User: Which surface of the target does this binder cover? The target is archaeal ribonuclease P protein component 1, and the design is a 63-residue minibinder.

Target: MSDRKITPLNIAQHELIGLEVEVIESSHPNLIGVKGKVIDETKNLLILELKNGRRVKVPKSICVFRFFISEKHRIVVKGEEIAKSPDERLKKCVKRW

Starting binder: EEFVLRPFSPPDSEESRRRQRAFVRWLRRNGLSLRNMSPAVQRFFRRVFGDEVFEFLLELEDQ

Modelled complex:
């Protein structure tokens, strides 16, 4: 468990690491209901660790996620909102969004 | 309790501003504060909203 804790050095690099999440909608029906902790993230994927220790690679753009920000509070967001922008130059300029 | 995030685009339209105020009211009603959230949760919201909207939300919260 200590291997997965967020440290001051890596917090900015691992924006979603450590958040509990559930897939509530997906174009891949076998992903619906997958729930776990985000242990890694790439441009296009979340890597979730389930309670049973299995790891699942989940494509962001085809899923809707429920993030658990506390015991009582959840945030629902389309995975395309947390995927890397297709245009990286726009990402640099979109800070004025 | 659950809040559905949708993009605020364009970010400064009348409709977007109403939804931004509603989000801040939802946070208050639930005893939540963006400013006091962990750095990880704040970065999540910055990524979803963009820096300008996130800063505006902080200003709303401070009112």
């Amino acid at each position: 468990m200590s291997d997965r804790k967020i440290t001051p050095l890596n917090i900015a690099q691992h924006e979603l690491i450590g958040l509990e999440v559930e897939v509530i909608e997906s174009s891949h029906p076998n992903l619906i209901g997958v729930k776990g902790k985000v242990i890694d993230e790439t441009k296009n994927l979340l890597i979730l660790e389930l309670k049973n220790g299995r790891r699942v690679k989940v494509p962001k753009s085809i899923c809707v996620f429920r993030f658990f920000i506390s015991e009582k509070h959840r945030i629902v967001v389309k995975g395309e909102e947390i995927a890397k922008s297709p245009d990286e130059r726009l990402k640099k300029c979109v800070k004025r969004w | 309790e659950e809040f559905v995030l949708r993009p605020f685009s364009p970010p400064d339209s009348e409709e977007s501003r109403r939804r931004q105020r509603a989000f801040v009211r939802w946070l208050r009603r639930n005893g939540l504060s963006l400013r006091n959230m962990s750095p990880a949760v704040q970065r999540f919201f910055r990524r979803v909203f963009g820096d300008e909207v996130f800063e505006f939300l902080l200003e709303l919260e401070d009112q």

Expert: It covers the target strand from His73 to Val77 and a neighbouring hydrophobic patch that includes Leu16 and Phe67. The binder's first residues pair with that strand, its first helix rests against His73 and Ile75, and its second helix spans the patch and reaches the target's Glu15 and Glu41. All structures and outcomes here are computed predictions, with no binding measurements behind them.

User: Each candidate is compared with the parent, the best binder so far. What does Glu1Gln do?

Expert: It is about level by the score, so the parent stays. This terminal residue keeps its backbone hydrogen bonds to the target's Lys72 and Arg74. Glutamine adds packing on target His73, without evident benefit.

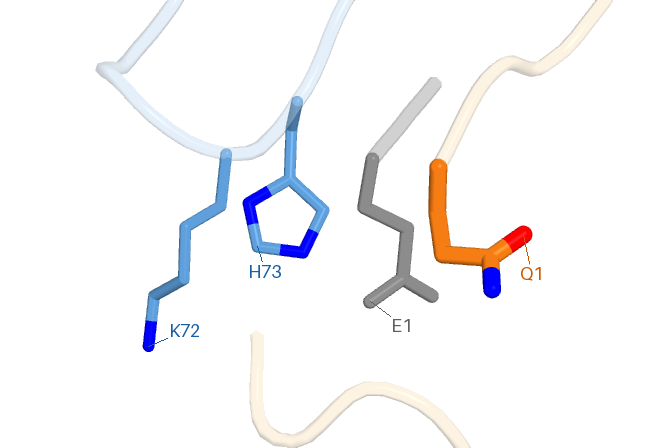
Glu1Gln is shown by target Lys72 and His73, with the old side chain gray, the new one orange and target residues blue. These views use one predicted model apiece and draw its polar contacts as dashes; the description keeps to bonds found in a majority of the models.

User: And Phe3Asp, Leu5Ile and Glu52Phe together?

Expert: That candidate is inferior by the score and has no reliable pose. In the parent, binder residues 3 and 5 hydrogen-bond to the target strand, while Glu52 makes no steady contact. Aspartate is a poor strand former and may loosen the pairing, but the edits are not separated.

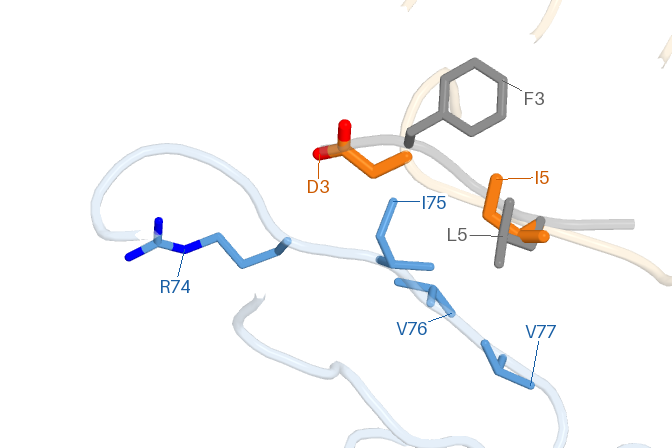
Leu5Ile and Phe3Asp appear beside target Arg74 to Val77.

User: What about Glu2Ile, Trp26Phe and Val48Lys?

Expert: By the score it is far inferior, and its placement is uncertain. The parent's Glu2 forms a salt bridge with target Arg66, Trp26 lies against target His73 and Ile75, and Val48 meets target Val77. Losing the charge pair, shrinking the ring or putting a charge against valine could each hurt.

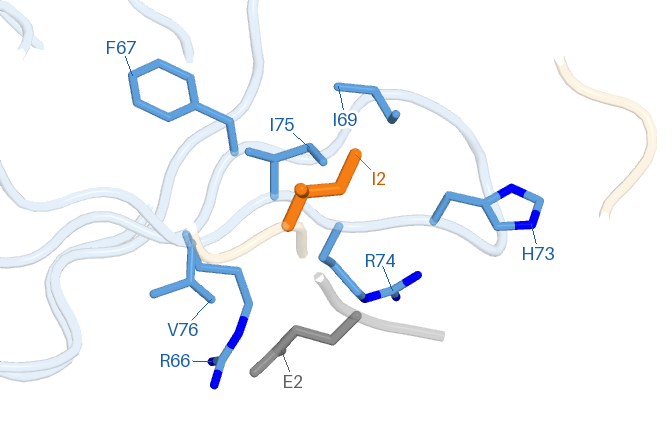
Glu2Ile is overlaid on the parent's pose near target Arg66, Arg74 and Val76.

User: How does Phe44Tyr fare?

Expert: It is inferior by the score, with no dependable pose. Phe44, on the second helix, nestles among the target's Leu16, Phe67, Ile75 and Val77. Tyrosine adds only a hydroxyl, so this pocket probably dislikes the polarity or the extra length.

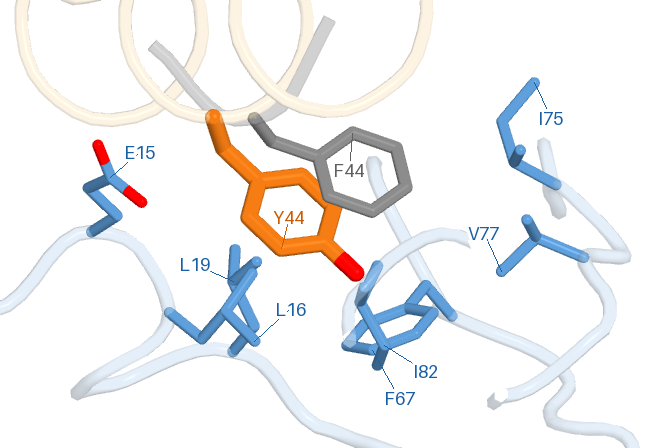
Phe44Tyr is overlaid on the parent's pose among target Leu16, Phe67, Ile75 and Val77.

User: And Leu5Ile alone?

Expert: This candidate is superior by the score and becomes the parent. Just past the binder's strand, isoleucine keeps leucine's packing on target Ile75 and Val77 and its backbone bond to Val76, while the pose shifts. Its beta branching may suit an extended backbone. The earlier loss with this edit therefore probably involves Phe3Asp or Glu52Phe.

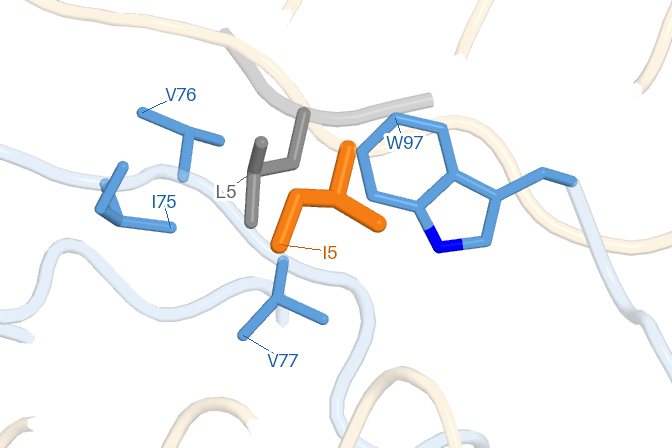
Leu5Ile is shown with target Ile75, Val76, Val77 and Trp97.

User: What does Phe45Ala do?

Expert: It is far inferior by the score and cannot be placed with confidence. The parent's Phe45 reaches from the second helix to target Ile69 and Ile75, and a lone methyl group likely leaves a gap there.

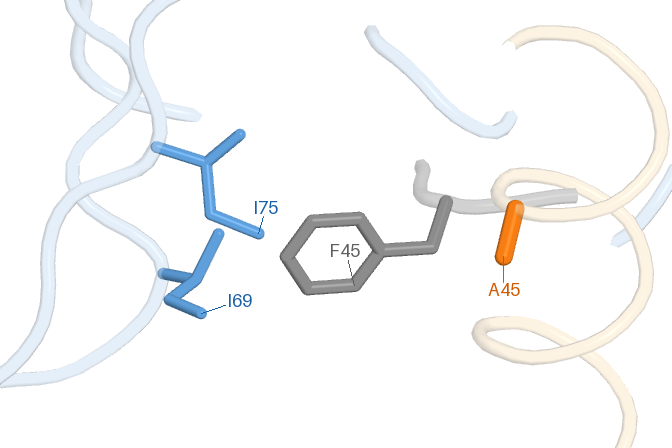
Phe45Ala is shown with target Ile69 and Ile75.

User: What about Glu1Gln, Val4Thr and Val48Ala?

Expert: Together they are far inferior by the score, leaving the pose unresolved. In the parent, Glu1 bonds to the target's backbone, Val4 rests on target Val76, and Val48 grazes target Val77 and Ile82. Both valine edits remove hydrophobic surface, which might matter, though neither is isolated.

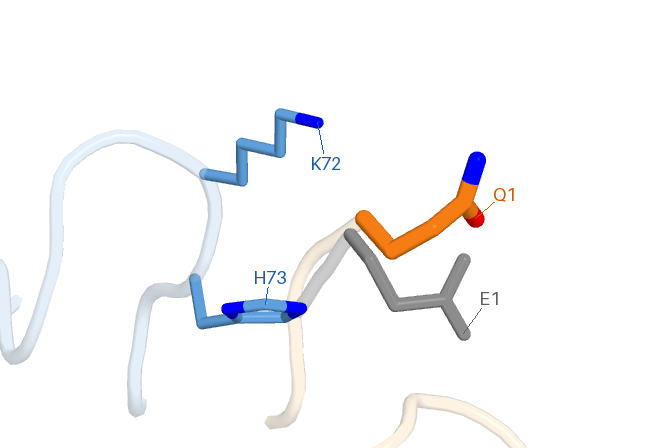
Glu1Gln is overlaid on the parent's pose by target Lys72 and His73.

User: And Phe3Leu, Pro10Ile and Arg19Tyr?

Expert: The result is far inferior by the score, with no trustworthy pose. The binder's Phe3 pairs through its backbone with target Arg74 and Val76, which leucine could also do, and Pro10 and Arg19 have no steady target contact. The contacts do not explain this loss.

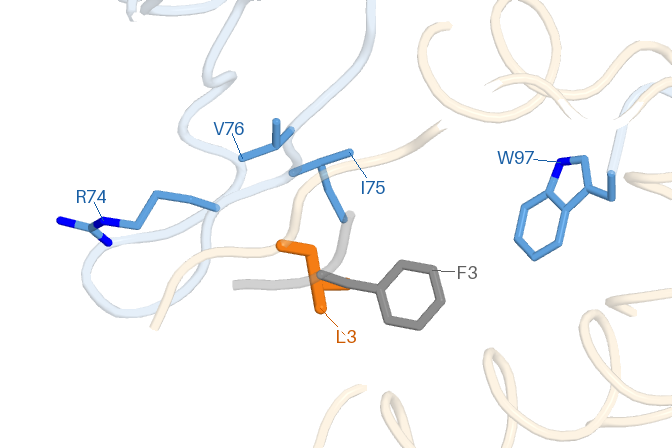
Phe3Leu is overlaid on the parent's pose near target Arg74 to Val76.

User: How do Ser16Gly, Ala40Met and Phe45His fare?

Expert: They are far inferior by the score, and no clear pose emerges. Histidine puts a polar ring where Phe45 meets target Ile69 and Ile75. Methionine adds bulk where Ala40 skims target Glu15, Ile17 and Leu19, and glycine may weaken the first helix away from the interface. Any of these could contribute.

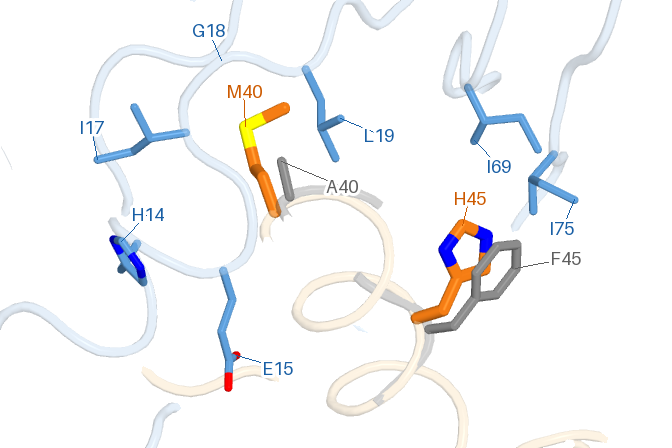
Phe45His and Ala40Met are overlaid on the parent's pose near target Glu15, Leu19, Ile69 and Ile75.

User: What about Ile5Lys?

Expert: By the score, lysine is far inferior, and the binder has no settled placement. Ile5 lies against target Ile75 and Val77, nonpolar neighbours that presumably cannot compensate for taking a charge out of water.

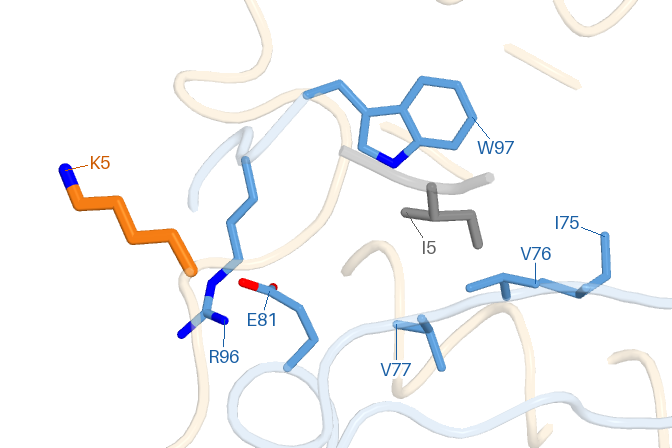
Ile5Lys is overlaid on the parent's pose by target Ile75 to Val77.

User: And Val4Thr, Val41Ile and Phe44Met?

Expert: This combination is superior by the score, and all three edits carry forward. Thr4 still rests on target Val76, and Ile41 on target Ile69. Met44 keeps the target's Leu16, Phe67 and Ile75 but loses Leu19 and Val77. The pose shifts, and binder Arg47 gains contact with target Leu16. Flexible methionine and larger isoleucine may seat the helix better, but no single edit can take the credit.

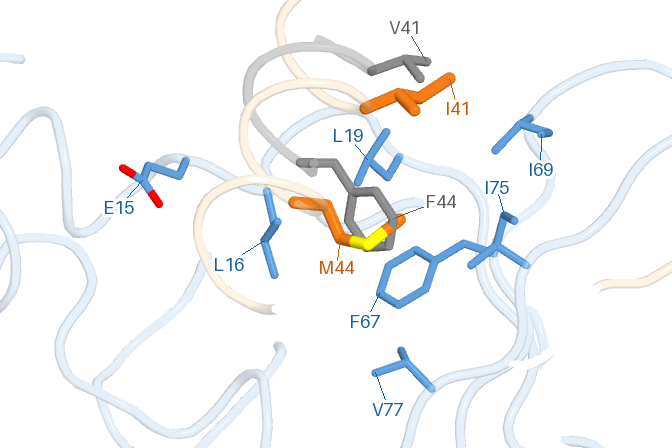
Phe44Met and Val41Ile appear among target Leu16, Phe67, Ile69 and Ile75.

User: What do Glu2His, Ala40Gln and Arg47Val do?

Expert: The candidate is far inferior by the score and lacks a reliable pose. The parent's Arg47 forms salt bridges with target Glu15 and Glu41 and hydrogen-bonds to the backbone of target Ile82, none of which valine's side chain can do. The edits also remove Glu2's charge opposite target Arg66 and put a polar group by target Leu19. The lost charge pairs are a plausible cause.

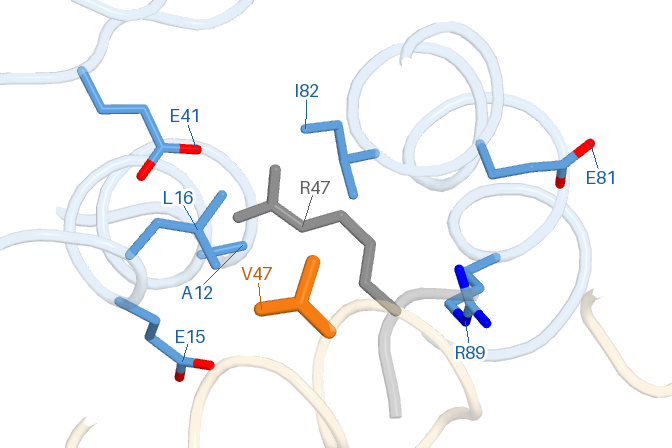
Arg47Val is shown with target Glu15, Leu16, Glu41 and Ile82.

User: How about Glu2Asp, Ile41Arg and Arg47Asn?

Expert: These are also far inferior by the score, with the pose in doubt. Aspartate has less reach toward target Arg66, arginine brings a charge to target Ile69, and short, neutral asparagine cannot replace Arg47's salt bridges. Their shares in the loss are unknown.

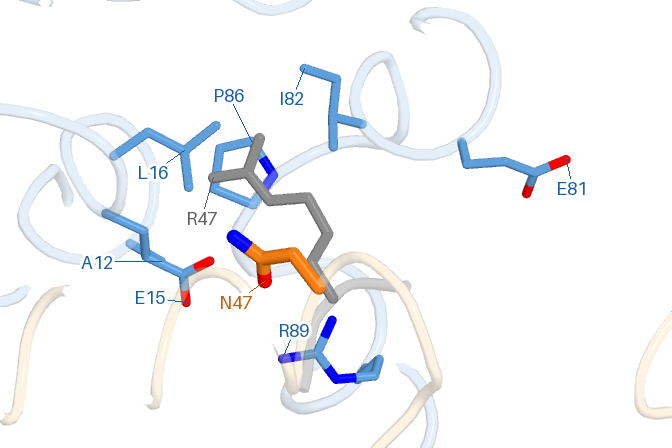
Arg47Asn is overlaid on the parent's pose near target Glu15, Leu16 and Ile82.

User: What does Glu1Gln do in this parent?

Expert: It roughly ties by the score and is not kept. Gln1 gains a hydrogen bond and packing with target His73 but loses the backbone bond to Lys72, perhaps an even trade. Binder Arg47 also picks up a bond to the backbone of target Ala12.

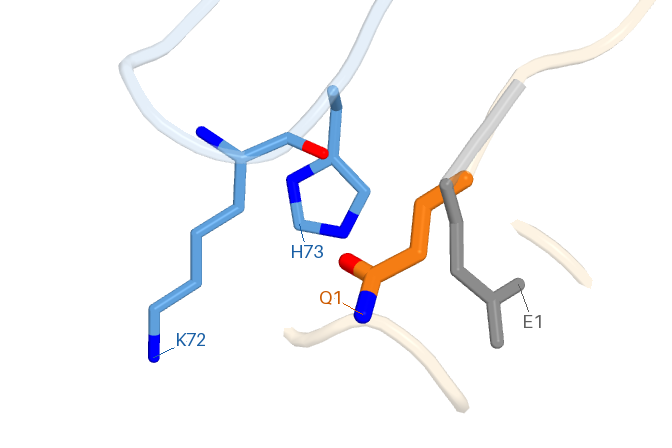
Glu1Gln is shown with target Lys72 and His73.

User: And Phe45Leu?

Expert: Leucine is superior by the score and joins the parent. It only brushes target Ile75, where phenylalanine packs closely. Meanwhile binder Trp26 gains target Ile69, and Met44 loses Ile75. Given the alanine result, a medium-sized hydrophobic side chain may fill enough space while letting its neighbours settle.

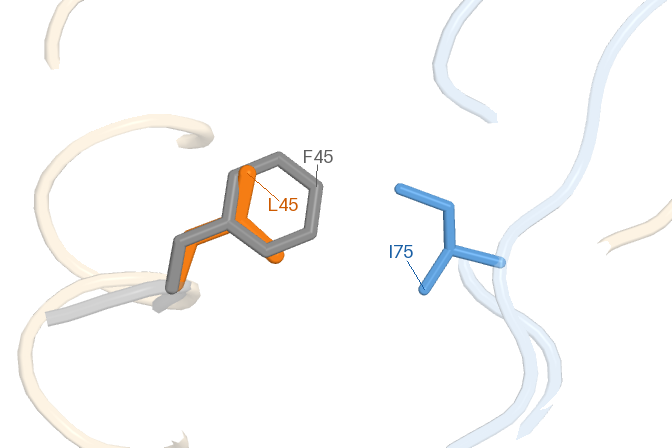
Phe45Leu is shown with target Ile75.

User: What about Glu1Asp?

Expert: It comes out inferior by the score. The backbone bonds to target Lys72 and Arg74 remain, but packing on His73 disappears, possibly because aspartate is one methylene shorter.

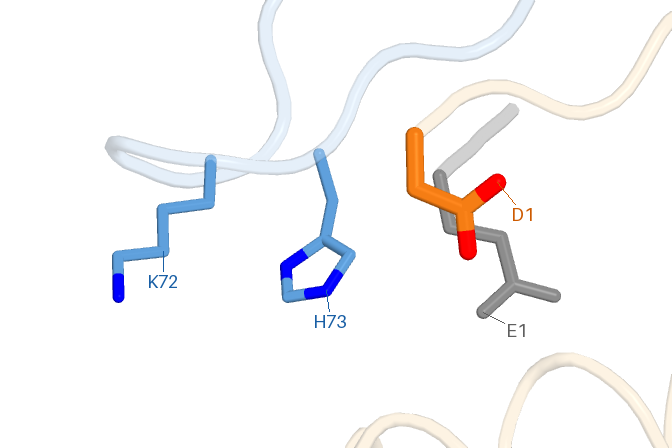
Glu1Asp is shown with target Lys72 and His73.

User: How do Glu1Gln, Pro11Ala and Val48Ala fare?

Expert: By the score this candidate is superior, and it becomes the parent. Gln1 keeps target His73 and Arg74 but loses the bond to Lys72. The binder's loop residue 11 has no steady contact either way, and Ala48 only grazes target Val77 and Glu81, which valine packs against. These contacts do not explain the gain. Glu1Gln and Val48Ala also occur in a far inferior candidate, so context seems to matter.

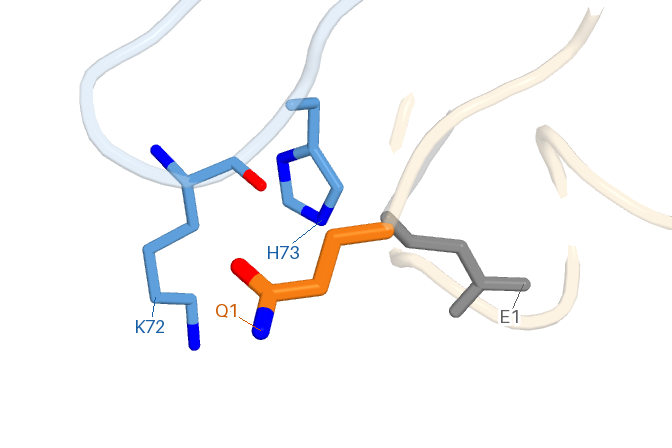
Glu1Gln appears beside target Lys72 and His73.

User: And Arg6Lys?

Expert: It is inferior by the score. Neither side chain at this binder loop position steadily touches the target, so the contacts offer no reason.

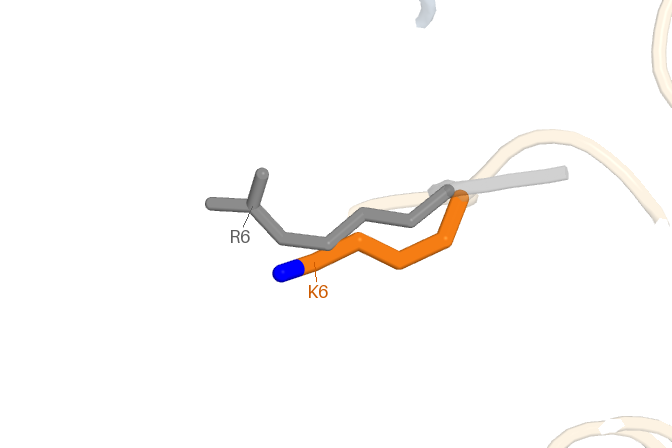
Arg6Lys is shown with no target residue close enough to draw.

User: What about Phe3Ala, Arg43His and Ala48Lys?

Expert: That candidate is far inferior by the score, without a credible pose. Alanine may weaken the binder's strand opposite target Arg74 and Val76, and histidine may miss Arg43's hydrogen bond to the backbone of target Glu15. Lysine again brings bulk and charge beside target Val77, though it is never tried alone there.

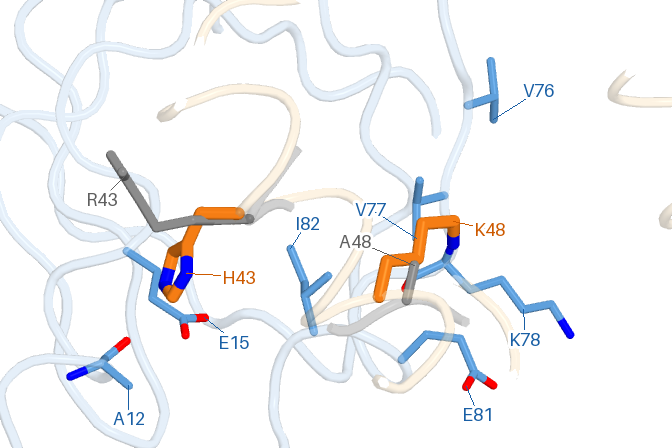
Ala48Lys and Arg43His are overlaid on the parent's pose near target Glu15, Val77 and Glu81.

User: Which design is best overall?

Expert: It carries Glu1Gln, Val4Thr, Leu5Ile, Pro11Ala, Val41Ile, Phe44Met, Phe45Leu and Val48Ala. It is far superior to the start by the score, and its interface is predicted with confidence.

Final binder: QEFTIRPFSPADSEESRRRQRAFVRWLRRNGLSLRNMSPAIQRMLRRAFGDEVFEFLLELEDQ

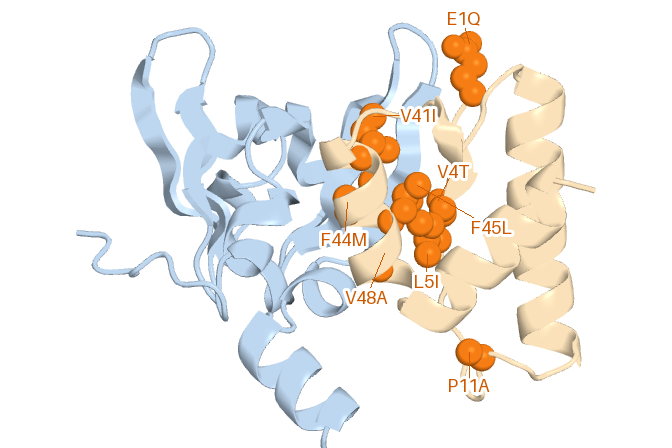
The final complex shows the target in pale blue and the binder in pale orange, with changed side chains as orange spheres.

User: So what does this target want from a binder?

Expert: The predictions favor backbone pairing of binder residues 1 to 5 with target Arg74 and Val76, with isoleucine at 5 and glutamine or glutamate at 1. On the second helix they favor the nonpolar set Ile41, Met44 and Leu45, covering target Leu16, Leu19, Phe67, Ile69 and Ile75, where fit seems to matter more than size.

Around that core, the best design keeps Glu2 opposite target Arg66, Arg43 on target Glu15, and Arg47 bridging target Glu15 and Glu41, while Trp26, Asn30 and Leu32 surround target His73. None of these is tested alone.

The predictions disfavor lysine at binder position 5, tyrosine at 44, alanine at 45, aspartate at 1 and lysine at 6. Less certainly, since the evidence comes from combined edits, they argue against replacing Phe3, disturbing the salt bridges, enlarging Ala40, or placing a positive charge at 41 or 48.